# Fitting a helical minibinder to an invasion associated locus B family protein

A tryptophan offers its broad indole ring from one of the strands of the target, an invasion associated locus B family protein from Hyphomicrobiales (the sequence may cover just one domain). The binder is a helical miniprotein of 77 residues.

Target sequence: MFTRKFAPALVFVAFGAGIAHAEVPVRIDQFDHWGAYSYKSGDSVSCYVLSRPVAQQPASVDHGDNFFIVSRLSPSDKLVPEAAMGYDLKDGTQMTAAVGDKTFPMFTKDRHGWVRDETQEPSMIRAMKGGAQLELQATSRRGTATSYSYSLSGITAALKRIETCK

Starting binder: MSEKELIKEFYDELEKAKKKFKEGGKIEEITEEFEKIFNKYIEKANSKYDKHLIYQIFIVFLAYLQVLLEKDKDKRQ

Predicted complex (target, then binder):
């Protein structure tokens, strides 16, 4: 019915009413280190969860803004993990995500990393739900080895919250 | 246009918009521009794989906006 996002969104944005803006992501809940978010575009809703690192190495460099994200794809409802880095990665580099004793090689493009073998994505999600921390290792374009620790506290609740992406 | 060129063009347009915002844009303007760019390219994509990549790239840019919104809220108090 309300597919005309332009008029309602403009009125909403213009008044700053404190309700979720149709044109910006809305944090629908926060679960410890993981936030659940929704974004509406036309008749489509996109949902994802994200967290920021609790530790970054080496301490001597500017890491920029870094996130680990799990998004829910439409229409398949697949959960897709993704690393977003605050700097350029070395092309074709080895990025690895580790949860406990499980490791997941990732391929990289520019500032992004995804699980190299997409058939392993469900295994990674299961490991994240059962683990305490995700350790991410990467290499900058200049060849600097970097690492990030993400707390997994709250991810199971956050993922449950986006099961009904509305 | 080739699928590789489509994805690269999409990414480059988003980075350009992000750069303009960093030079003094308003959060509402950058959000609107990101959405316009996303809608343009998602309609051009021919494969499930390309639509997936377009979506994943877009989500990262939305995550960037959320960090900026949280920083702006903290400053405003």
């Amino acid at each position: 019915m309300f597919t005309r996002k332009f008029a309602p969104a403009l009125v909403f944005v213009a008044f700053g009413a404190g309700i979720a803006h149709a044109e910006v992501p809305v944090r629908i809940d926060q679960f410890d280190h993981w936030g659940a978010y929704s974004y509406k575009s036309g008749d489509s809703v996109s949902c994802y969860v994200l967290s920021r690192p609790v530790a970054q190495q080496p301490a001597s460099v500017d890491h920029g803004d870094n996130f680990f994200i799990v998004s829910r794809l439409s229409p398949s409802d697949k959960l897709v993990p993704e690393a977003a880095m605050g700097y350029d990665l070395k092309d074709g580099t080895q990025m690895t995500a580790a949860v406990g004793d499980k490791t997941f090689p990732m391929f990289t493009k520019d500032r992004h990393g995804w699980v190299r073998d997409e058939t392993q994505e469900p295994s990674m999600i299961r490991a994240m739900k059962g683990g305490a921390q995700l350790e991410l290792q990467a290499t900058s374009r200049r060849g600097t080895a970097t690492s990030y620790s993400y707390s997994l506290s709250g991810i199971t609740a956050a993922l449950k919250r986006i099961e009904t992406c509305k | 246009m080739s699928e590789k060129e489509l994805i690269k063009e999409f990414y480059d347009e988003l980075e350009k918009a992000k750069k303009k915002f960093k030079e003094g844009g308003k959060i509402e303007e950058i959000t609107e521009e990101f959405e316009k760019i996303f809608n343009k390219y998602i309609e051009k994509a021919n494969s499930k794989y390309d639509k997936h990549l377009i979506y994943q790239i877009f989500i990262v840019f939305l995550a960037y906006l959320q960090v900026l919104l949280e920083k702006d809220k903290d400053k405003r108090q």

All structures and outcomes here are computed predictions, and none is confirmed by experiment. In each round, a script edits the binder and the result is compared with the baseline, the best design so far.

## The middle of helix 3

Round 1 introduces Lys18→Arg/Leu62→Gln/Leu69→Met and ranks worse than the starting design, which remains the baseline. The variant cannot be placed reliably on the target. Leu62, on binder helix 3, normally rests against target Pro25 and Tyr39, where a polar amide may fit poorly. Arginine at 18 preserves a positive charge that lies near target Arg111, while binder Leu69 only grazes target Val24 to begin with.

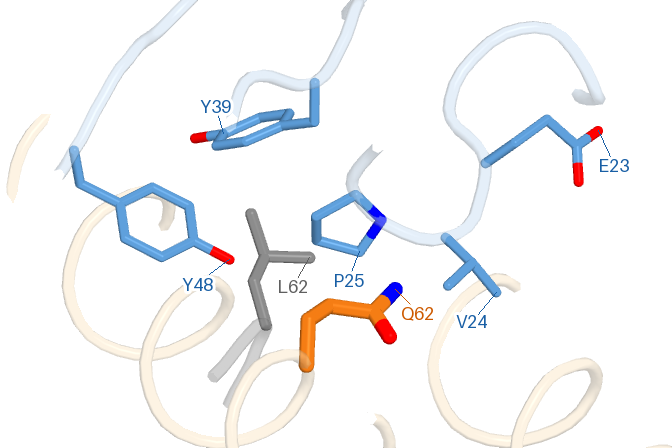
Leu62→Gln near target Pro25 and Tyr39, with the old side chain in gray, the new one in orange and target residues in blue. The close-ups each come from a single predicted structure, whose polar contacts are dashed; only those that persist from model to model count as bonds in the text.

Glu32→Tyr/Leu62→Phe/Ala63→Asp, in round 2, ranks worse and is dropped. Its binding mode is uncertain. Binder Glu32 has no stable contact to lose, but Ala63 lies against target Phe67, and burying a carboxylate there would probably be costly. Phenylalanine at 62 keeps the hydrophobic character of leucine, though its shape may not suit the space.

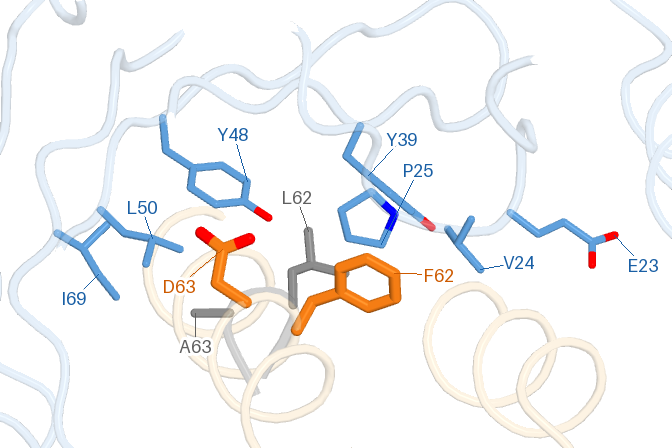
Ala63→Asp/Leu62→Phe overlaid on the baseline's pose, with target Pro25, Tyr39, Tyr48, Leu50 and Ile69.

## Contacts across the three helices

Round 3, Thr31→Ala/His52→Phe/Phe58→His, ranks better and becomes the baseline. On helix 2, Ala31 packs against target Val24, which threonine only brushes. Phe52 keeps the histidine's contact with target Val80 and trades Leu73 for Trp114, a natural partner for a nonpolar ring. His58 retains contact with target Tyr39, and binder Ile7 now meets target Lys109. Additional nonpolar packing may explain the gain, but no edit is tested alone.

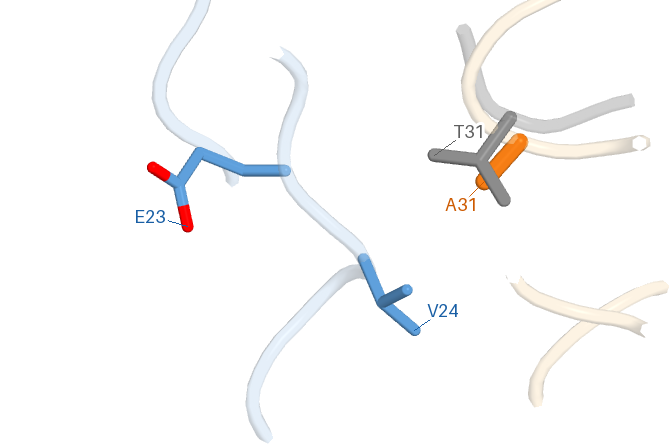
Thr31→Ala beside target Glu23 and Val24.

With Lys4→Asp/Tyr11→His/Ala63→Val, round 4 ranks better, and all three edits are carried forward. On helix 1, Asp4 forms a salt bridge with target Lys109 where lysine has no regular partner. His11 hydrogen-bonds to target His112, replacing the tyrosine's bond and packing with Arg111. Val63 packs against target Tyr48, Leu50, Phe67 and Ile69, a hydrophobic patch that alanine scarcely reaches in the preceding baseline. These gains apparently outweigh the contacts that binder Gln66, Val67 and Glu70 lose with target Pro25, Arg52 and Arg27, respectively.

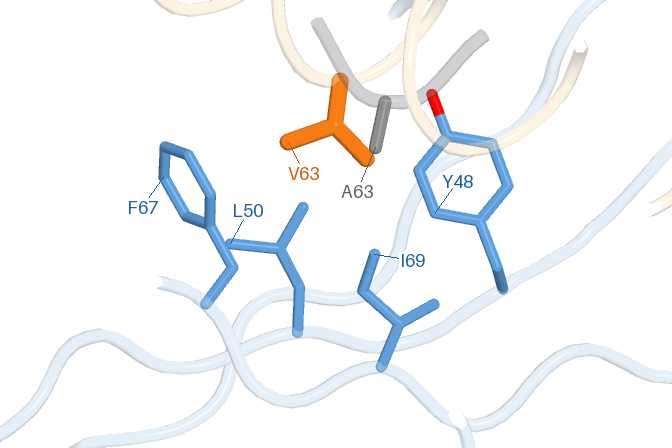
Ala63→Val among target Tyr48, Leu50, Phe67 and Ile69.

## Helix 3 along the target's strands

Round 5 tests Tyr49→Phe/Ile59→Thr/Glu70→Lys, which ranks worse and is set aside. Phe49 sits more firmly on target Phe107, and Thr59 still meets target Tyr48, although with less nonpolar surface. Lys70 gives up the glutamate's salt bridge to target Arg52. Binder Gln66 gains contacts with target Pro25 and Tyr48, while binder Leu53 leaves target Lys109. The charge reversal and the more polar residue at 59 are both plausible causes.

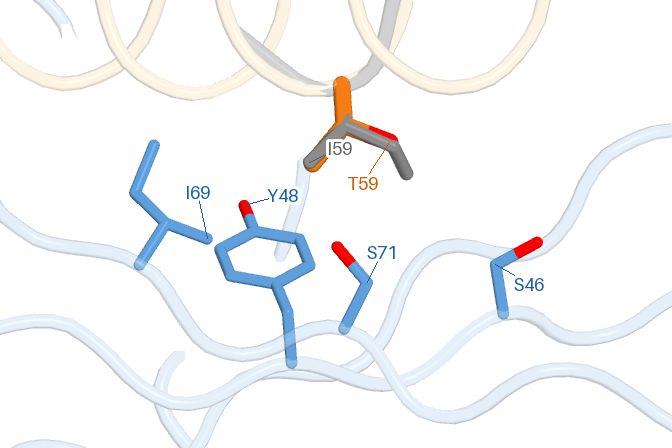
Ile59→Thr with target Ser46, Tyr48, Ile69 and Ser71.

The pair Gln56→His/Ile59→Asn ranks far worse in round 6, so the baseline holds. No dependable pose emerges. In the baseline, binder Gln56 hydrogen-bonds to target Ser71 and lies against Val80 and Trp114, an arrangement that a rigid ring may not reproduce. Asparagine at 59 would also put an amide where isoleucine covers the ring of target Tyr48.

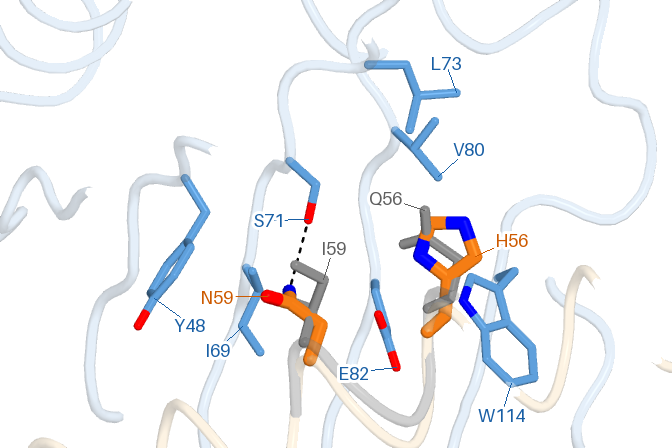
Gln56→His/Ile59→Asn with target Tyr48, Ser71, Val80 and Trp114.

For Ala31→Trp/Tyr49→Ile/Gln56→Arg, round 7 returns a far worse ranking, and the edits are discarded. Trp31 packs on target Val24 and Pro25, while Ile49 loses the tyrosine's light touch on target Phe107. Arg56 stays against target Val80 and Trp114 but exchanges the Ser71 hydrogen bond for a salt bridge to Glu121. The binder shifts position, suggesting that the bulkier side chains make their new contacts at the expense of overall fit.

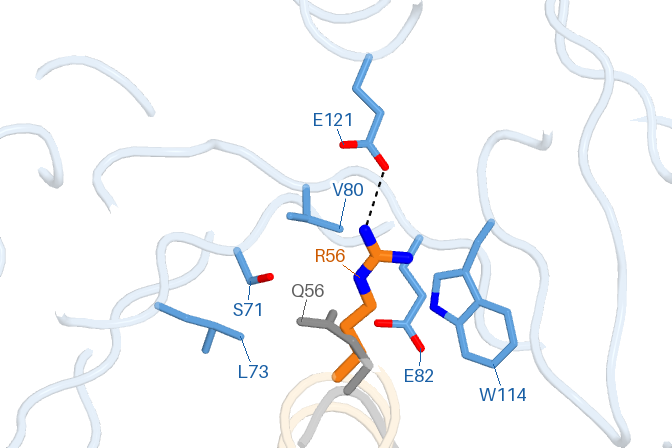
Gln56→Arg with target Ser71, Val80, Trp114 and Glu121.

Round 8 combines Lys48→Leu/Leu62→Ile/Val63→His and ranks far worse, leaving the baseline in place. The model finds no convincing placement. Binder Lys48 has no persistent partner, so suspicion falls on the other edits. Histidine is larger and more polar than the valine nestled against target Tyr48, Leu50, Phe67 and Ile69, and isoleucine at 62 changes the branching presented to target Pro25 and Tyr39.

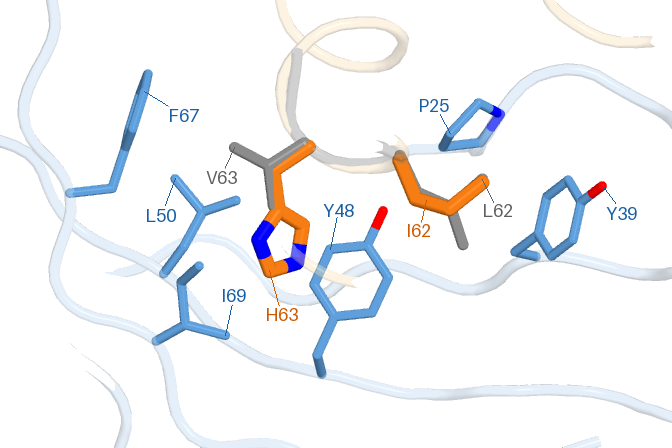
Val63→His/Leu62→Ile overlaid on the baseline's pose, with target Pro25, Tyr39, Tyr48, Leu50, Phe67 and Ile69.

## Helix 2 beside target Tyr39

In round 9, Glu32→Gln/Glu35→Gln ranks better and supplies the new baseline. Both edits remove a negative charge while keeping nearly the same shape. Gln32, like the glutamate, only skims target Ala22. Gln35 preserves the hydrogen bonds to target Tyr39 and Ser41, and now packs against those residues instead of Ala22. A neutral amide may be easier to bury beside these hydroxyl groups, although the two edits are not separated.

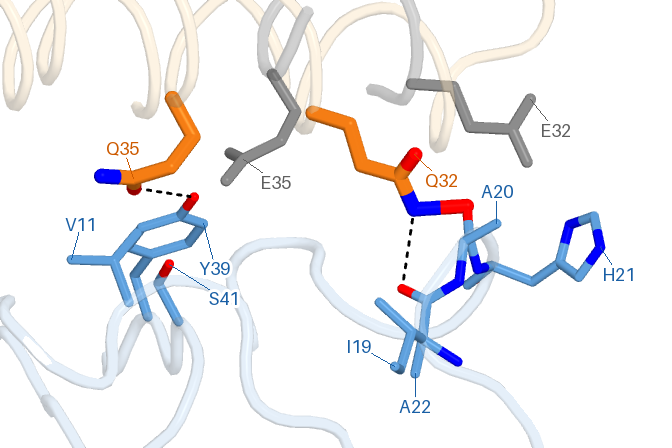
Glu35→Gln/Glu32→Gln with target Ala22, Tyr39 and Ser41.

## Around target Trp114 and His112

Round 10 applies Gln56→Glu/Ile57→Ala/Ile59→Leu, ranks far worse and is not kept. Its pose is unresolved. Binder Gln56 now hydrogen-bonds to both Ser71 and Glu82 of the target, so glutamate would bring like charges together. Alanine at 57 removes most of the side chain that covers target His112 and Trp114, and leucine at 59 reshapes the one facing target Tyr48.

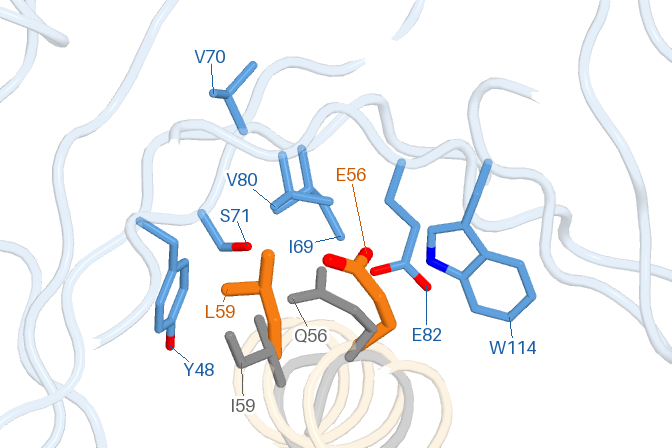
Gln56→Glu/Ile59→Leu overlaid on the baseline's pose, with target Tyr48, Ser71, Glu82 and Trp114.

Tyr49→Lys/Gln56→Gly/Tyr64→His ranks about the same in round 11, and the baseline is retained. Lys49 and His64 lose the tyrosines' packing on target Phe107 and Phe67, respectively. Gly56 forfeits the glutamine's hydrogen bonds and only brushes target Glu82 and Trp114, while binder Leu53 moves from target Lys109 to Phe107. The contacts do not explain why so much loss is tolerated. Gln56 appears dispensable in this combination, so the other variants at 56 may suffer from what they add or from their accompanying edits.

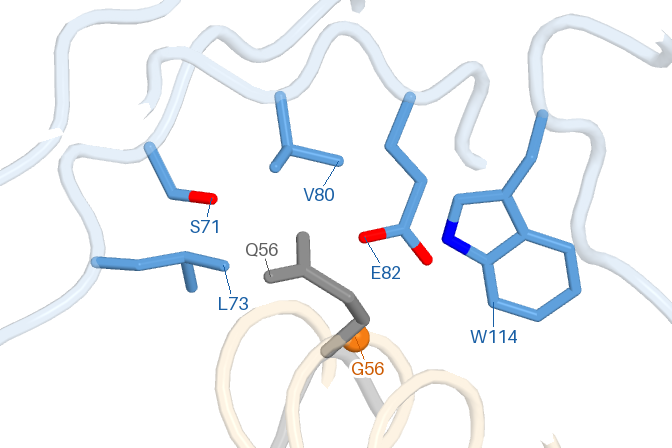
Gln56→Gly with target Ser71, Val80, Glu82 and Trp114.

Round 12 brings Glu28→Lys/Ile57→Thr/Gln66→Gly, which ranks worse and goes no further. Lys28 leaves target Val24 and merely grazes Ile19. Thr57 packs on and hydrogen-bonds to target His112 but loses Trp114, and Gly66 gives up target Tyr37. Binder Ile59, Leu65 and Leu69 pick up packing elsewhere. However, binder Asp4, His11 and Lys71 lose their polar links to target Lys109, His112 and Asp65, so the disturbance spreads well beyond the edited positions.

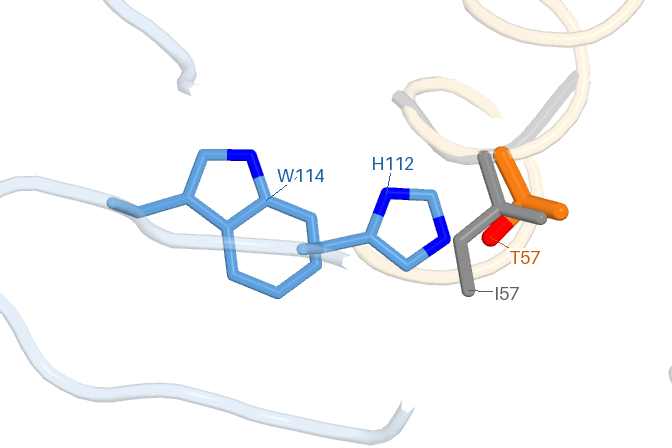
Ile57→Thr beside target His112 and Trp114.

Ile57→Thr/Gln66→Gly, tested without the edit at 28 in round 13, ranks worse and is also dropped. This pair is therefore enough to lower the ranking. Thr57 now makes only faint contact with target His112, and Gly66 has no lasting partner. Binder His11 and His58 also lose target His112 and Tyr39, respectively. Reduced packing probably contributes, and glycine may additionally loosen helix 3.

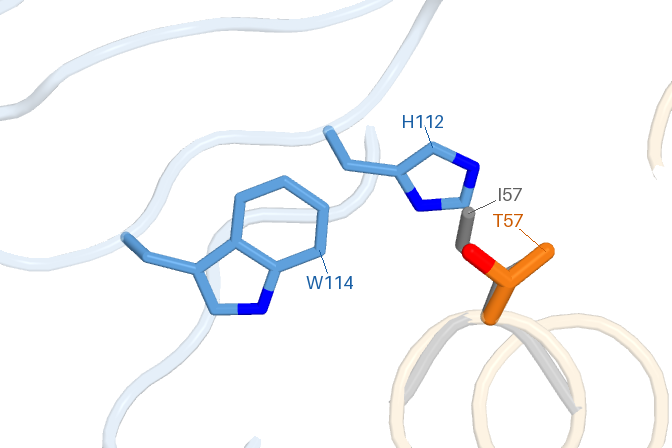
Ile57→Thr, from the two-edit variant, with target His112 and Trp114.

## The centre and margins of the interface

Round 14, with Ile27→Val/Val60→Leu/Leu65→Ala, ranks far worse, and the baseline stands. No trustworthy pose is predicted. Binder Ile27 and Leu65 lie at the fringe, just reaching target Val24 and Pro25, whereas binder Val60 sits against target Glu82, Ala84 and His112. The longer leucine may crowd that spot, though shrinking the other two residues could also weaken the binder's own fold.

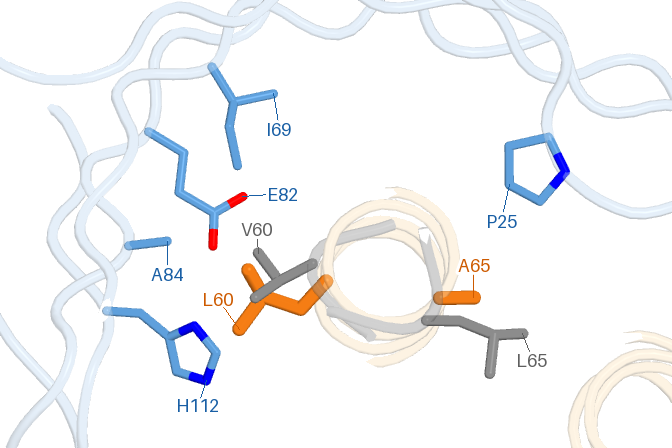
Val60→Leu/Leu65→Ala with target Pro25, Glu82, Ala84 and His112.

The ranking for Ile27→Phe/Asn46→Lys in round 15 is essentially unchanged, and neither edit is adopted. Phe27 only grazes target Val24, as isoleucine does, and binder loop position 46 has no stable contact with either side chain. Both positions seem too peripheral for the added bulk or charge to matter.

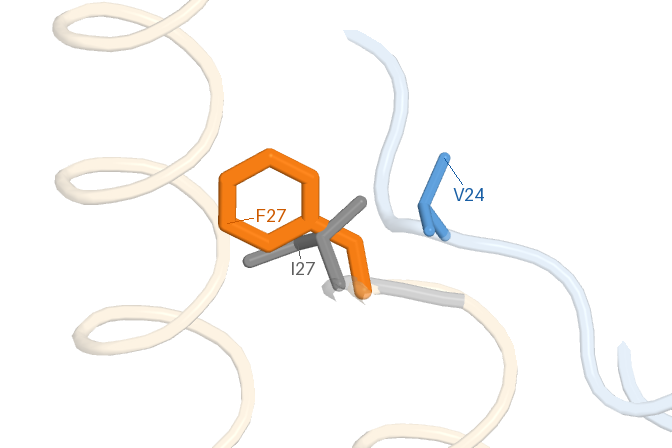
Ile27→Phe near target Val24.

Round 16 makes Ala45→Asn/Ile57→Asn/Ile59→Val, a set that ranks far worse and is discarded. The binder's placement becomes uncertain. Its loop residue Ala45 has no regular target partner, but the isoleucines cover target His112 and Trp114 from position 57 and target Tyr48 from position 59. A polar residue at the former and a shorter one at the latter would both be expected to weaken nonpolar packing.

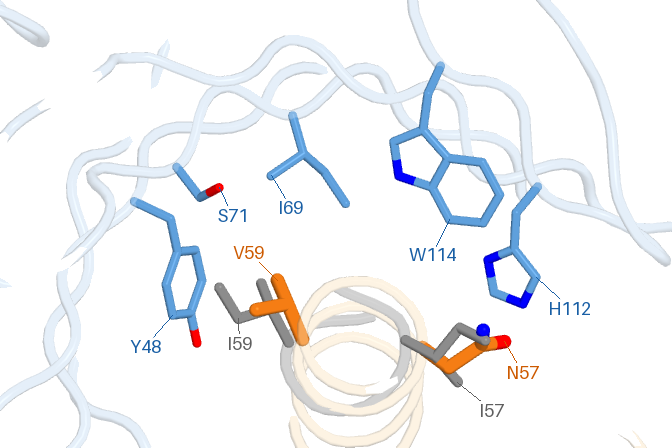
Ile57→Asn/Ile59→Val overlaid on the baseline's pose, with target Tyr48, Ile69, His112 and Trp114.

## The ends of helix 3

Val67→Ala/Lys71→Asn, in round 17, ranks level with the baseline and does not replace it. Binder Ala67 still reaches target Phe67, so a methyl group appears sufficient there. Asn71 loses the lysine's salt bridge to target Asp65, keeping only a slight contact. That ion pair may be worth little, as is common where water competes for charges.

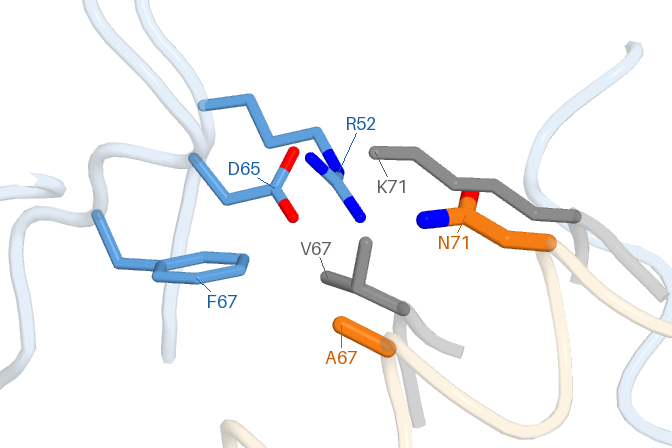
Val67→Ala/Lys71→Asn with target Arg52, Asp65 and Phe67.

Round 18 tries Tyr49→His/Tyr55→Phe and ranks about the same, so the baseline stays. His49 maintains the packing on target Phe107. Phe55 meets target Leu73, whereas the baseline tyrosine has no consistent contact. This nonpolar pairing is chemically reasonable but brings no clear net gain.

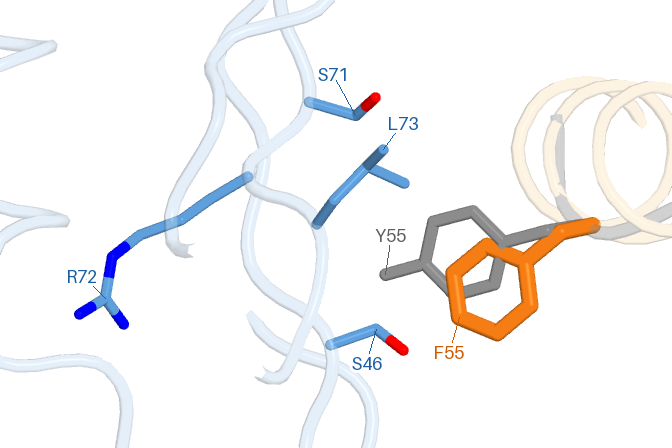
Tyr55→Phe with target Ser46, Ser71, Arg72 and Leu73.

## The assembled interface

The best design is the one from round 9, carrying Lys4→Asp/Tyr11→His/Thr31→Ala/Glu32→Gln/Glu35→Gln/His52→Phe/Phe58→His/Ala63→Val. It ranks far better than the starting design, and its interface is predicted with confidence.

Final binder: MSEDELIKEFHDELEKAKKKFKEGGKIEEIAQEFQKIFNKYIEKANSKYDKFLIYQIHIVFLVYLQVLLEKDKDKRQ

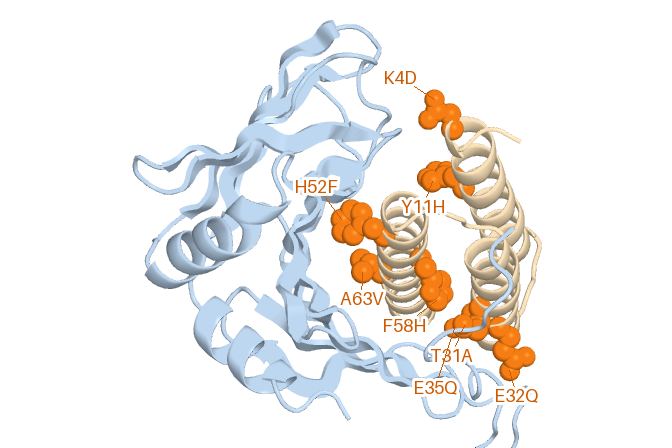
The final complex, with the target in pale blue, the binder in pale orange and side chains that differ from the start as orange spheres.

The predictions favor a largely nonpolar helix 3 fitted closely to the target's strands. Binder Phe52 and Ile57 cover target Trp114, Ile59 meets target Tyr48, and Leu62 rests on target Pro25 and Tyr39. Compact valines suit position 60, against target Glu82, Ala84 and His112, and position 63, against target Tyr48, Leu50 and Phe67. Every variant that replaces Ile57, Ile59, Val60, Leu62 or Val63 ranks worse, even when the edit is conservative, although each includes other changes.

Around this core, the predictions favor a neutral amide at binder position 35 for target Tyr39 and Ser41, an acid at 4 for target Lys109, and histidine at 11 for target His112. Binder positions 27, 46, 49, 55, 64, 67 and 71 tolerate some substitution. Position 56 accepts glutamine or, in one combination, glycine. The modelled results argue against charged or bulkier residues at 56, polar ones at 57, 59, 62 and 63, and extra bulk at 60 or 63.